Student: I'd like to learn what makes a nanobody better against one particular target, a helix-turn-helix domain-containing protein from the bacterium Psychrobacter. The sequence I have may be only one domain of it.
Target sequence: MLQLPPPHTCLEKLEKAGVNQNDIGLKVGIHQSSISRIQNQLFKRTSWQTVERIQSLYQHVCINKEPLNDFINYEDFIRLEDAEHA
Starting nanobody: QVQLVESGGGLVQAGDSLTLSCAASGRTSSIFGMGWFRQHPGKEREFVASIVLSSGRTYYADSVKGRFTISRDDVKNMVYLQMNSLKPEDTAVYYCAAAKHAYGLRLARGYAYWGQGTQVTVSS

Here is the predicted structure of the unmutated complex.
């Protein structure tokens, strides 16, 4: 249960759950065109940071059935993190 | 909800080793990462180590790198902190914490669930 699907599978399931690519991008901090490329497996490598961010969103929405709006947007978290260290 | 219970704290001599354990129970499917923090007397909690449960990727505070090792047992829903070459400066209450997402695994703010803490005292 600690094993999570590869990122392209996570993206497919997120979209089937009704989360569009733009919202996925806001949540995980990547452009929607990069999401499309990951979903179609057009990159040789996806960074571990991106993989983990996608997998955590998938876990939140698809596994735990929690509302999308309860998941903090990536840029909002970075802003809070910067304020904490300022 | 997730419950975390730390164990393994105690009084040891400088140079000794000690292993802390953290048992997770409840809705453990909601956990993405787990970590250890510590609180020195009169100070704020500080990050010690964390691990991503899906990949095993780890993070360490500079002050413990090379001396402490975080590990996991996926079957038992356990996370461990092996502490070697202990110093008096390592004296603190150690807290286990669990995160619901990948963000801020080196920051207390990134963690939704916390244990009660276990005291580690290292005498010279």
């Amino acid at each position: 249960m600690l094993q999570l699907p590869p990122p392209h599978t996570c993206l497919e399931k997120l979209e089937k759950a009704g989360v569009n690519q733009n919202d996925i991008g806001l949540k995980v901090g990547i452009h929607q065109s990069s999401i499309s490329r990951i979903q179609n497996q057009l990159f040789k490598r996806t960074s571990w940071q991106t993989v983990e961010r996608i997998q955590s969103l998938y876990q939140h929405v698809c596994i735990n059935k929690e509302p999308l709006n309860d998941f903090i947007n990536y840029e909002d978290f970075i802003r809070l993190e910067d304020a904490e260290h300022a | 909800q997730v419950q975390l219970v730390e164990s393994g704290g105690g009084l040891v001599q400088a140079g000794d080793s000690l292993t802390l354990s953290c048992a997770a129970s409840g809705r453990t499917s909601s956990i993405f990462g787990m970590g250890w923090f510590r609180q020195h007397p009169g100070k704020e909690r500080e990050f010690v180590a964390s691990i991503v449960l899906s990949s095993g990727r780890t993070y360490y505070a500079d002050s413990v790198k090379g001396r402490f090792t975080i590990s996991r047992d996926d079957v038992k829903n356990m996370v461990y902190l092996q502490m070697n070459s202990l110093k008096p400066e390592d004296t603190a209450v150690y807290y286990c914490a669990a995160a619901k997402h990948a963000y801020g695994l080196r920051l207390a703010r990134g963690y939704a669930y916390w244990g009660q803490g276990t005291q580690v005292t290292v005498s010279s």
What kind of protein is this, and where does the binder sit?

Tutor: Helix-turn-helix domains are compact helical folds, best known for binding DNA. The site here is mostly helix surface, with some loop. Numbering runs sequentially along each chain. On the target, W48, E52, R53, Q55, S56 and Q59 form the middle of the site, with L2 and L4 from the N-terminal loop beside them. F71, I72, Y74 and F77 make a greasy, largely aromatic patch, and E66, E81 and E84 add negative charge.

The starting binder uses all three CDR loops. In CDR1, binder R27 forms a salt bridge with target E66, and F32 packs against L4, E52, Q55 and S56. In CDR2, R57 pairs with E52 and lies against W48. In CDR3, Y103 fills the aromatic patch and R109 pairs with E84. All of this, structures and outcomes alike, is computed by models; no experiment has tested any of it.

Student: Then let's start in CDR2. Imagine a mutant that differs from the starting binder only by Y59->L. How would its affinity compare?

Tutor: Its predicted affinity is higher, so Y59->L is carried forward. Y59 packs against the target's W48, whereas L59 has no steady contact with the target. S55 also loses its hydrogen bond to E52. The contacts therefore don't explain the gain; they only suggest that an aromatic ring isn't needed at 59.

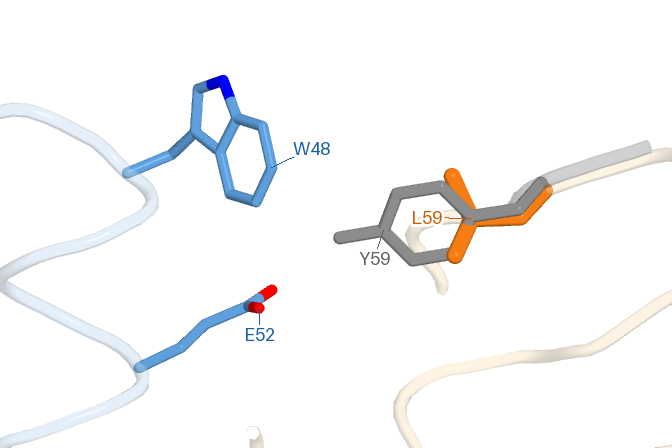
Close-up of Y59->L near target residues W48 and E52, with the old side chain in gray, the new one in orange and the target's residues in blue. The close-ups each come from a single predicted structure, whose polar contacts are dashed; the text counts only contacts that most of the models share.

Student: Next along CDR2 is R57->F, made on the version with L59. Does the binder attach to the target better than before?

Tutor: No, it is predicted to attach far less well, and R57 stays. R57 does two jobs: it packs on W48 and forms a salt bridge with E52. F57 keeps the packing but carries no charge, so E52 loses its partner, which is a likely reason for the drop. R27 in CDR1 also loses its hydrogen bond to the backbone of N64. New packing by H101 on I72 and by A102 on R53 doesn't make up for it.

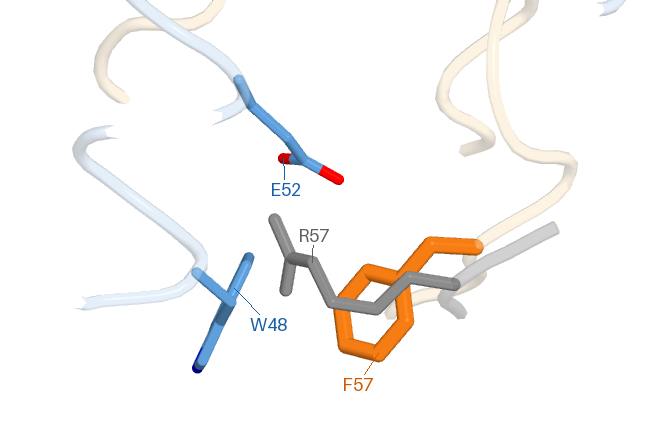
Close-up of R57->F, with target residues W48 and E52.

Student: Now CDR3. If I'm deciding whether to order Y103->F, does it bind better or worse than the running best?

Tutor: Better; binding is predicted to improve, and F103 joins L59 in the running best. Y103 packs against R53, F71, I72, Y74 and F77, and its side chain hydrogen-bonds to the backbone of K27. F103 gives up that hydrogen bond and keeps all the packing. A plausible reading is that a purely nonpolar ring suits this greasy patch better than one carrying a hydroxyl.

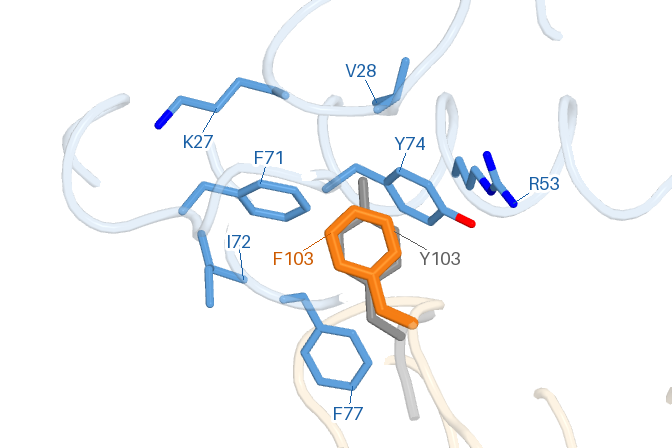
Close-up of Y103->F, with target residues K27, V28, R53, F71, I72, Y74 and F77.

Student: Consider S54->N/F103->Y, which changes CDR2 and puts the tyrosine back in CDR3. How would this mutant's affinity compare with the running best?

Tutor: Much lower, according to the predictions, so S54 and F103 both stay. On paper the mutant gains contacts. S54 only packs on L4, while N54 also hydrogen-bonds to the backbone of L4 and to Q55. Y103 regains its bond to the backbone of K27 and keeps its packing. More hydrogen bonds clearly don't guarantee a better prediction. The contacts don't explain the size of the loss, and the two edits can't be separated here.

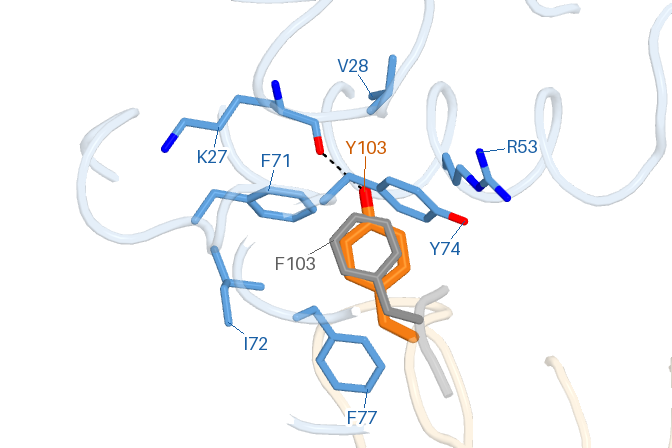
Close-up of the F103->Y edit, with target residues K27, V28, R53, F71, I72, Y74 and F77.

Student: Over to CDR1, with S30->P. Could you say whether the binder attaches better after that edit?

Tutor: No, the models expect it to attach far less well, and S30 is kept. S30 lies only loosely against Q59, N64 and E66, and P30 touches Q59 and N64 just as lightly. The visible change is elsewhere: K100 in CDR3 loses its salt bridge with E66. Proline is rigid, so it may hold this loop in a less suitable shape, though that is an inference.

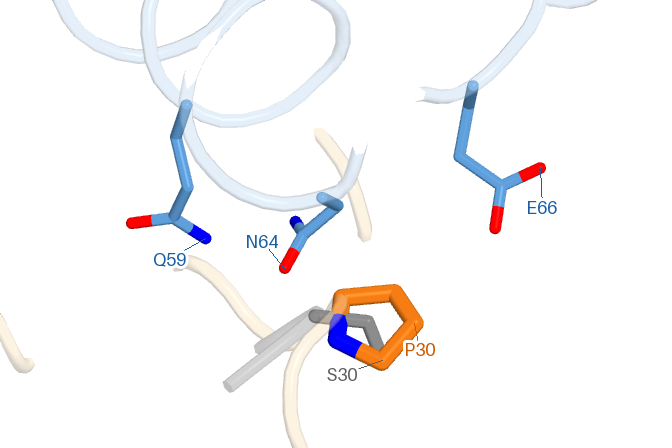
Close-up of S30->P, with target residues Q59, N64 and E66.

Student: What about S54->I/F103->V? Would that mutant bind better or worse than the running best?

Tutor: Worse; predicted binding drops sharply, and neither edit is kept. S54 packs on L4 and F103 fills the patch around F71, Y74 and F77. For both replacements, the model can't place the side chain with confidence, so there are no reliable new contacts to describe. Valine is smaller than phenylalanine and has no ring, so it probably fills the aromatic patch poorly. How much of the loss comes from I54 remains unknown.

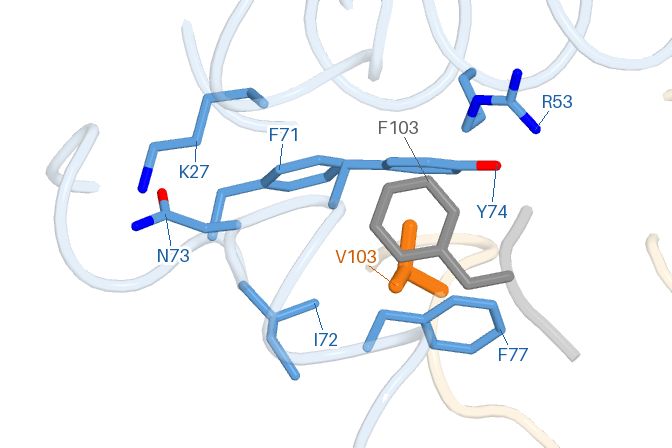
Close-up of the F103->V edit, with target residues K27, R53, F71, I72, N73, Y74 and F77.

Student: Staying in CDR2, imagine the running best with only S55->H changed. What happens to its affinity?

Tutor: It is predicted to fall a long way, so S55 remains. That may surprise you, because S55 has only a faint contact with E52, while H55 packs on W48 and E52 and hydrogen-bonds to E52. The listed contacts point the other way from the outcome. One possible reason is size: histidine is much bulkier than serine and may crowd a spot that R57 already shares with W48 and E52.

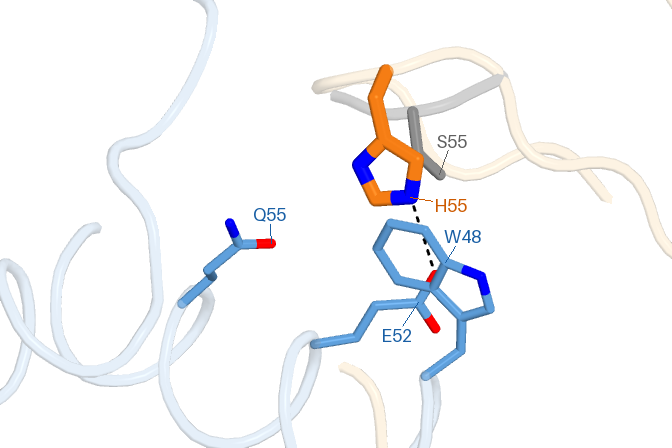
Close-up of S55->H, with target residues W48, E52 and Q55.

Student: L53->M is another CDR2 edit. Does the binder attach better with it?

Tutor: No, about as before, as far as the models can tell, and L53 stays in the running best. L53 sits lightly against L2, and M53 packs on M1 instead. Both side chains are nonpolar and similar in size, which fits a neutral result at the edge of the site.

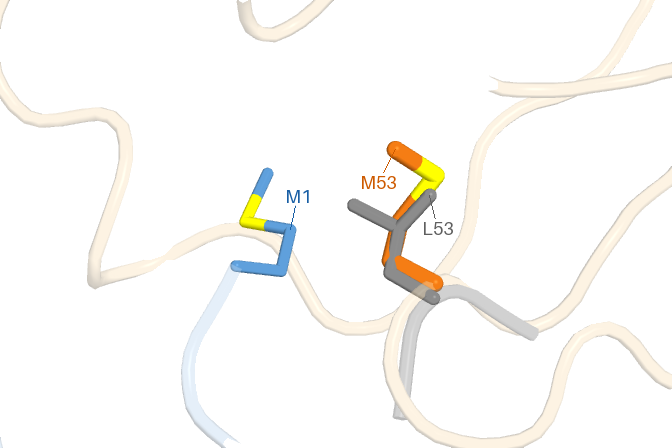
Close-up of L53->M, with target residue M1.

Student: Back to position 57, this time with R57->N. Is that mutant better or worse than the running best?

Tutor: Worse; binding is predicted to drop, and R57 stays again. N57 still hydrogen-bonds to E52, but the salt bridge and the packing on W48 are both gone. Asparagine is shorter and uncharged. Together with the phenylalanine mutant, this suggests that 57 needs both reach and positive charge: F57 kept the packing without the charge, N57 kept a polar link without either, and both lost ground.

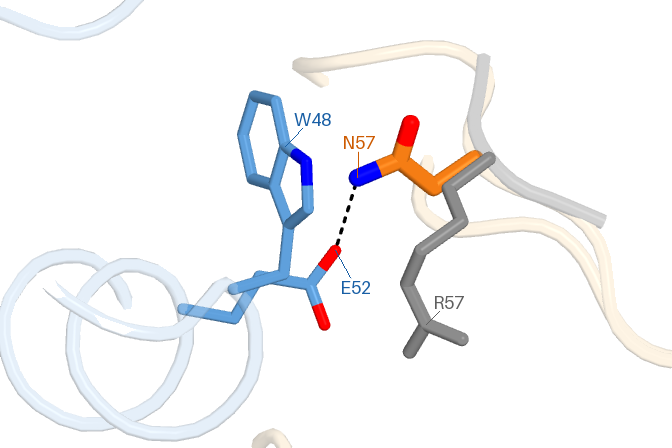
Close-up of R57->N, with target residues W48 and E52.

Student: Here's a CDR3 pair, G104->K/G110->N. How would its affinity compare with the running best?

Tutor: The prediction is a much lower affinity, so both glycines stay. Each glycine only grazes F77. K104 packs on F77 and E81 and forms a salt bridge with E81, while N110 makes no steady contact. The neighbors pay for it: H101 and F103 lose their packing on F71, and R109 loses its packing on F77. Small gains appear in CDR2 and at M34, which now reaches M1. It seems likely that the larger side chains disturb the loop around the aromatic patch, but which edit matters more is unresolved.

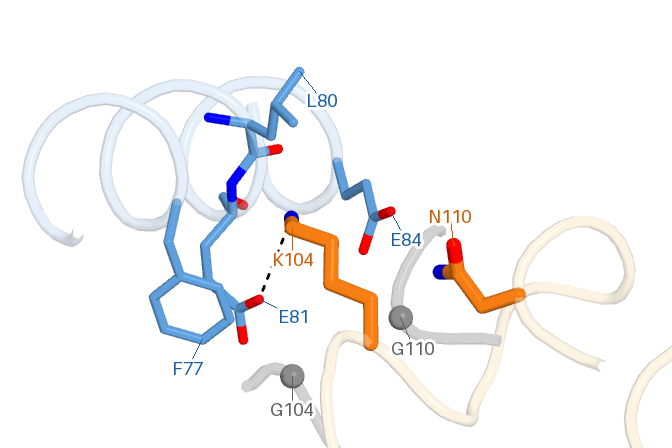
Close-up of G104->K/G110->N, with target residues F77, L80, E81 and E84.

Student: Let me return to CDR1 with S30->A. Does the binder attach better than before?

Tutor: No, its predicted attachment is about the same, and S30 is retained. A30 still brushes Q59 and N64, and L53 picks up packing on M1. Alanine is close to serine in size but lacks the hydroxyl, so that hydroxyl seems to matter little here.

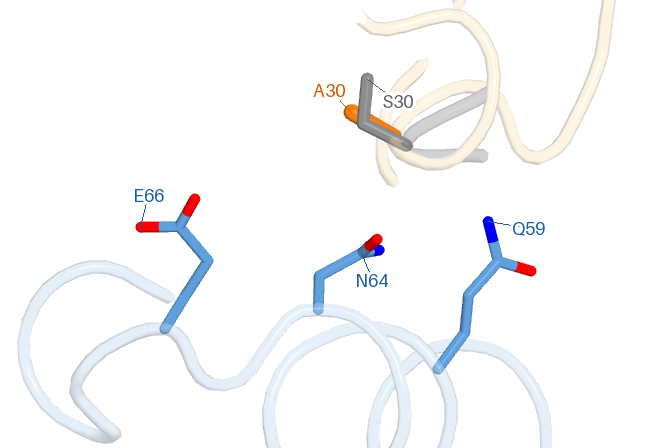
Close-up of S30->A, with target residues Q59, N64 and E66.

Student: And F32->M/G110->S, spanning CDR1 and CDR3: better or worse than the running best?

Tutor: Worse, by the models' estimate, so F32 and G110 stay. F32 packs on L4, E52, Q55 and S56. M32 still has plenty of company, packing on L2, L4, Q55, S56 and Q59, but not on E52. S110 makes no steady contact. Elsewhere in CDR1, R27 loses its salt bridge with E66 and S29 loses its hydrogen bonds to N64, which may account for part of the drop. A few new contacts, such as F103 on S56, don't offset it. The two edits can't be told apart.

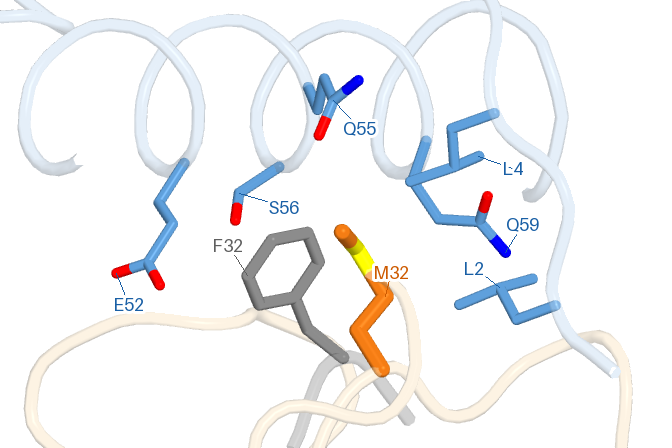
Close-up of the F32->M edit, with target residues L2, L4, E52, Q55, S56 and Q59.

Student: Picture a mutant that differs from the running best by S30->L/L53->I. Where does its affinity land?

Tutor: Higher, the models predict, so L30 and I53 are carried forward with L59 and F103. S30 made only light contact, whereas L30 packs on N64. I53 merely grazes M1, as L53 did L2. K100 loses its salt bridge with E66, yet the prediction still improves. The larger nonpolar side chain at 30 may help by covering more of the target, but the pair was tested together, so credit stays shared.

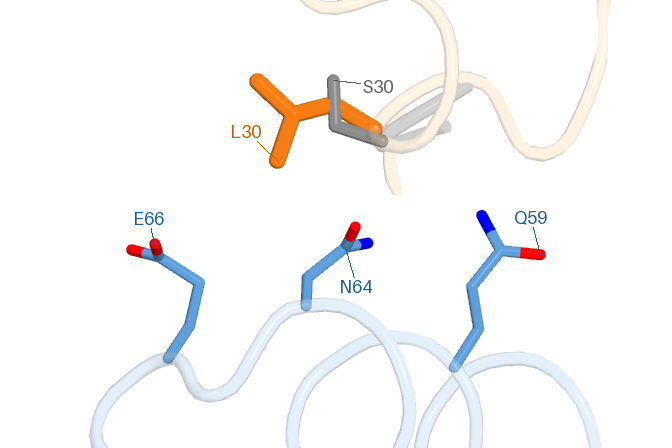
Close-up of the S30->L edit, with target residues Q59, N64 and E66.

Student: Now R109->G, near the end of CDR3. Does the binder attach better with it?

Tutor: No, it is expected to attach less well, and R109 stays. In the running best, R109 forms a salt bridge with E84, hydrogen-bonds to the backbone of F77, and packs on F77, L80 and E81. G109 has no side chain and barely reaches L80. Losing the positive charge beside E81 and E84 is a likely cause. L107 gains packing on E84, and H101 trades F77 for I72, but these don't compensate.

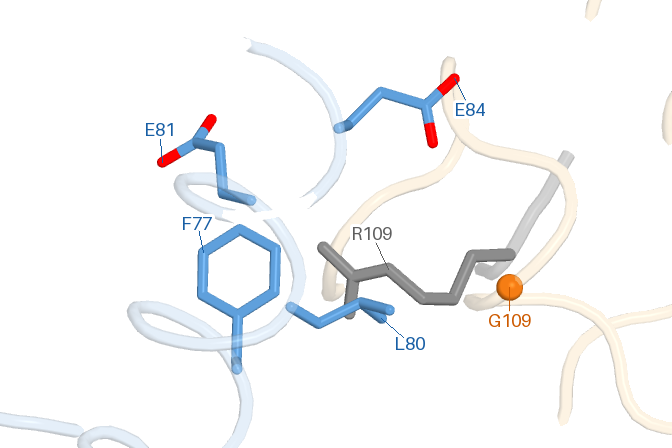
Close-up of R109->G, with target residues F77, L80, E81 and E84.

Student: With leucine now at 30, what about L30->R? Is that mutant better or worse?

Tutor: Worse; predicted binding falls heavily, and L30 is kept. R30 does form a salt bridge with E66, but R27 loses its own salt bridge with E66 and its hydrogen bond to the backbone of N64. One charged partner has replaced another, and L30's packing on N64 is gone. Two positive side chains probably compete for the same glutamate.

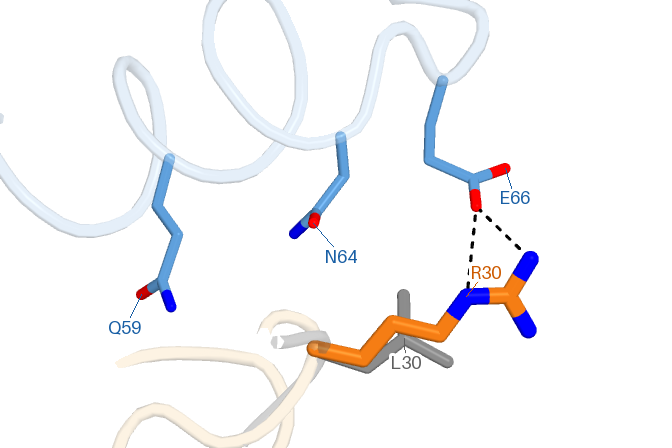
Close-up of L30->R, with target residues Q59, N64 and E66.

Student: How about L59->S/L107->F, across CDR2 and CDR3? How does its affinity compare?

Tutor: Comparable, roughly unchanged in the predictions, so L59 and L107 stay. Neither L59 nor S59 makes steady contact with the target, and both L107 and F107 pack on E81. With so little changed at the interface, a flat result makes sense, although opposing small effects could be hidden in the pair.

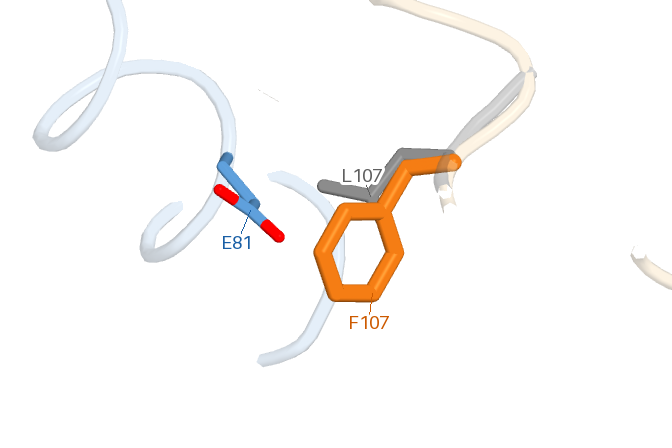
Close-up of the L107->F edit, with target residue E81.

Student: And I31->G/S54->E, in CDR1 and CDR2? Does that one attach better?

Tutor: No, the models put it far behind, and neither edit is kept. I31 makes a backbone hydrogen bond to Q59, while G31 only brushes that residue. E54 gains packing on L2, Q3 and L4 and a hydrogen bond to the backbone of L4. Meanwhile R27 loses its contacts with N64 and E66, and S29 loses its backbone hydrogen bond to Q59. K100 picks up E66, but the weakened CDR1 probably costs more. The edits aren't separated.

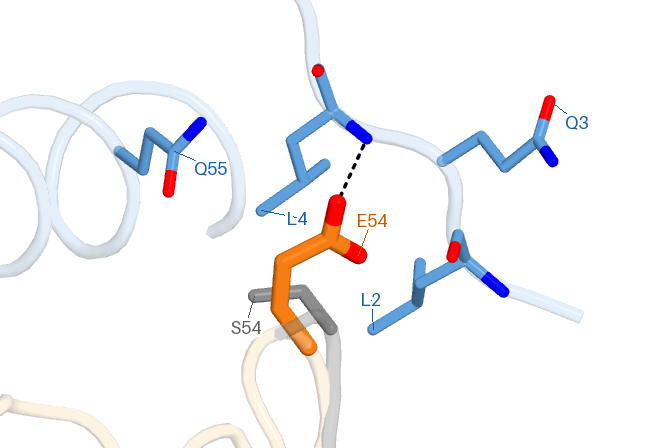
Close-up of the S54->E edit, with target residues L2, Q3, L4 and Q55.

Student: That covers every mutant I had. Which design comes out on top?

Tutor: The one carrying S30->L, L53->I, Y59->L and Y103->F. It is predicted to bind far better than the starting nanobody, with a confidently modelled interface.
Final nanobody: QVQLVESGGGLVQAGDSLTLSCAASGRTSLIFGMGWFRQHPGKEREFVASIVISSGRTLYADSVKGRFTISRDDVKNMVYLQMNSLKPEDTAVYYCAAAKHAFGLRLARGYAYWGQGTQVTVSS

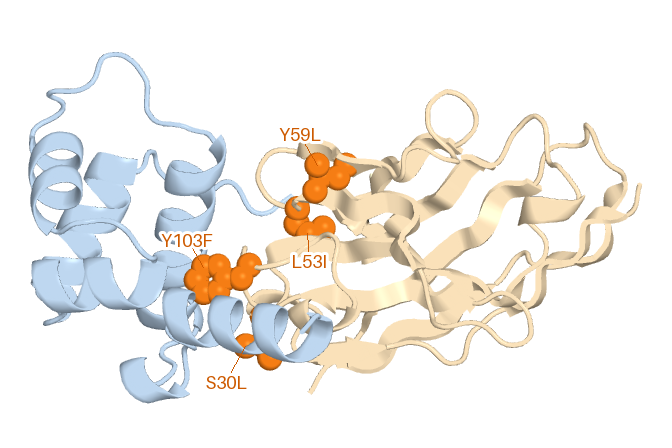
The whole final complex, with the target in pale blue, the binder in pale orange and the side chains that differ from the start as orange spheres.

Student: So what does this target want from a binder?

Tutor: The predictions favor matching its two characters, acidic and greasy. Keep arginine at 57, where it meets both E52 and W48; neither a ring nor a short polar side chain replaced it. Keep arginine at 109 for E84 and the backbone of F77, and leave R27 free to hold E66 and N64.

At 103, favor phenylalanine for the patch around F71, Y74 and F77. Tyrosine came out behind it when compared directly, and valine fared badly, though alongside another edit. F32 also looks worth keeping, with the same caution about a paired edit.

At 30, a nonpolar leucine looks favorable, alanine is neutral, and proline and arginine are best avoided. Position 59 doesn't need an aromatic ring, and 53 accepts similar nonpolar side chains. Keep serine at 55. Serine also looks safest at 54, since all three replacements came with large losses, though always alongside another edit. The same doubt applies to keeping glycine at 104 and 110.

Finally, don't just count contacts. Several mutants gained hydrogen bonds or salt bridges and were still predicted to bind worse, often while neighboring residues lost their hold.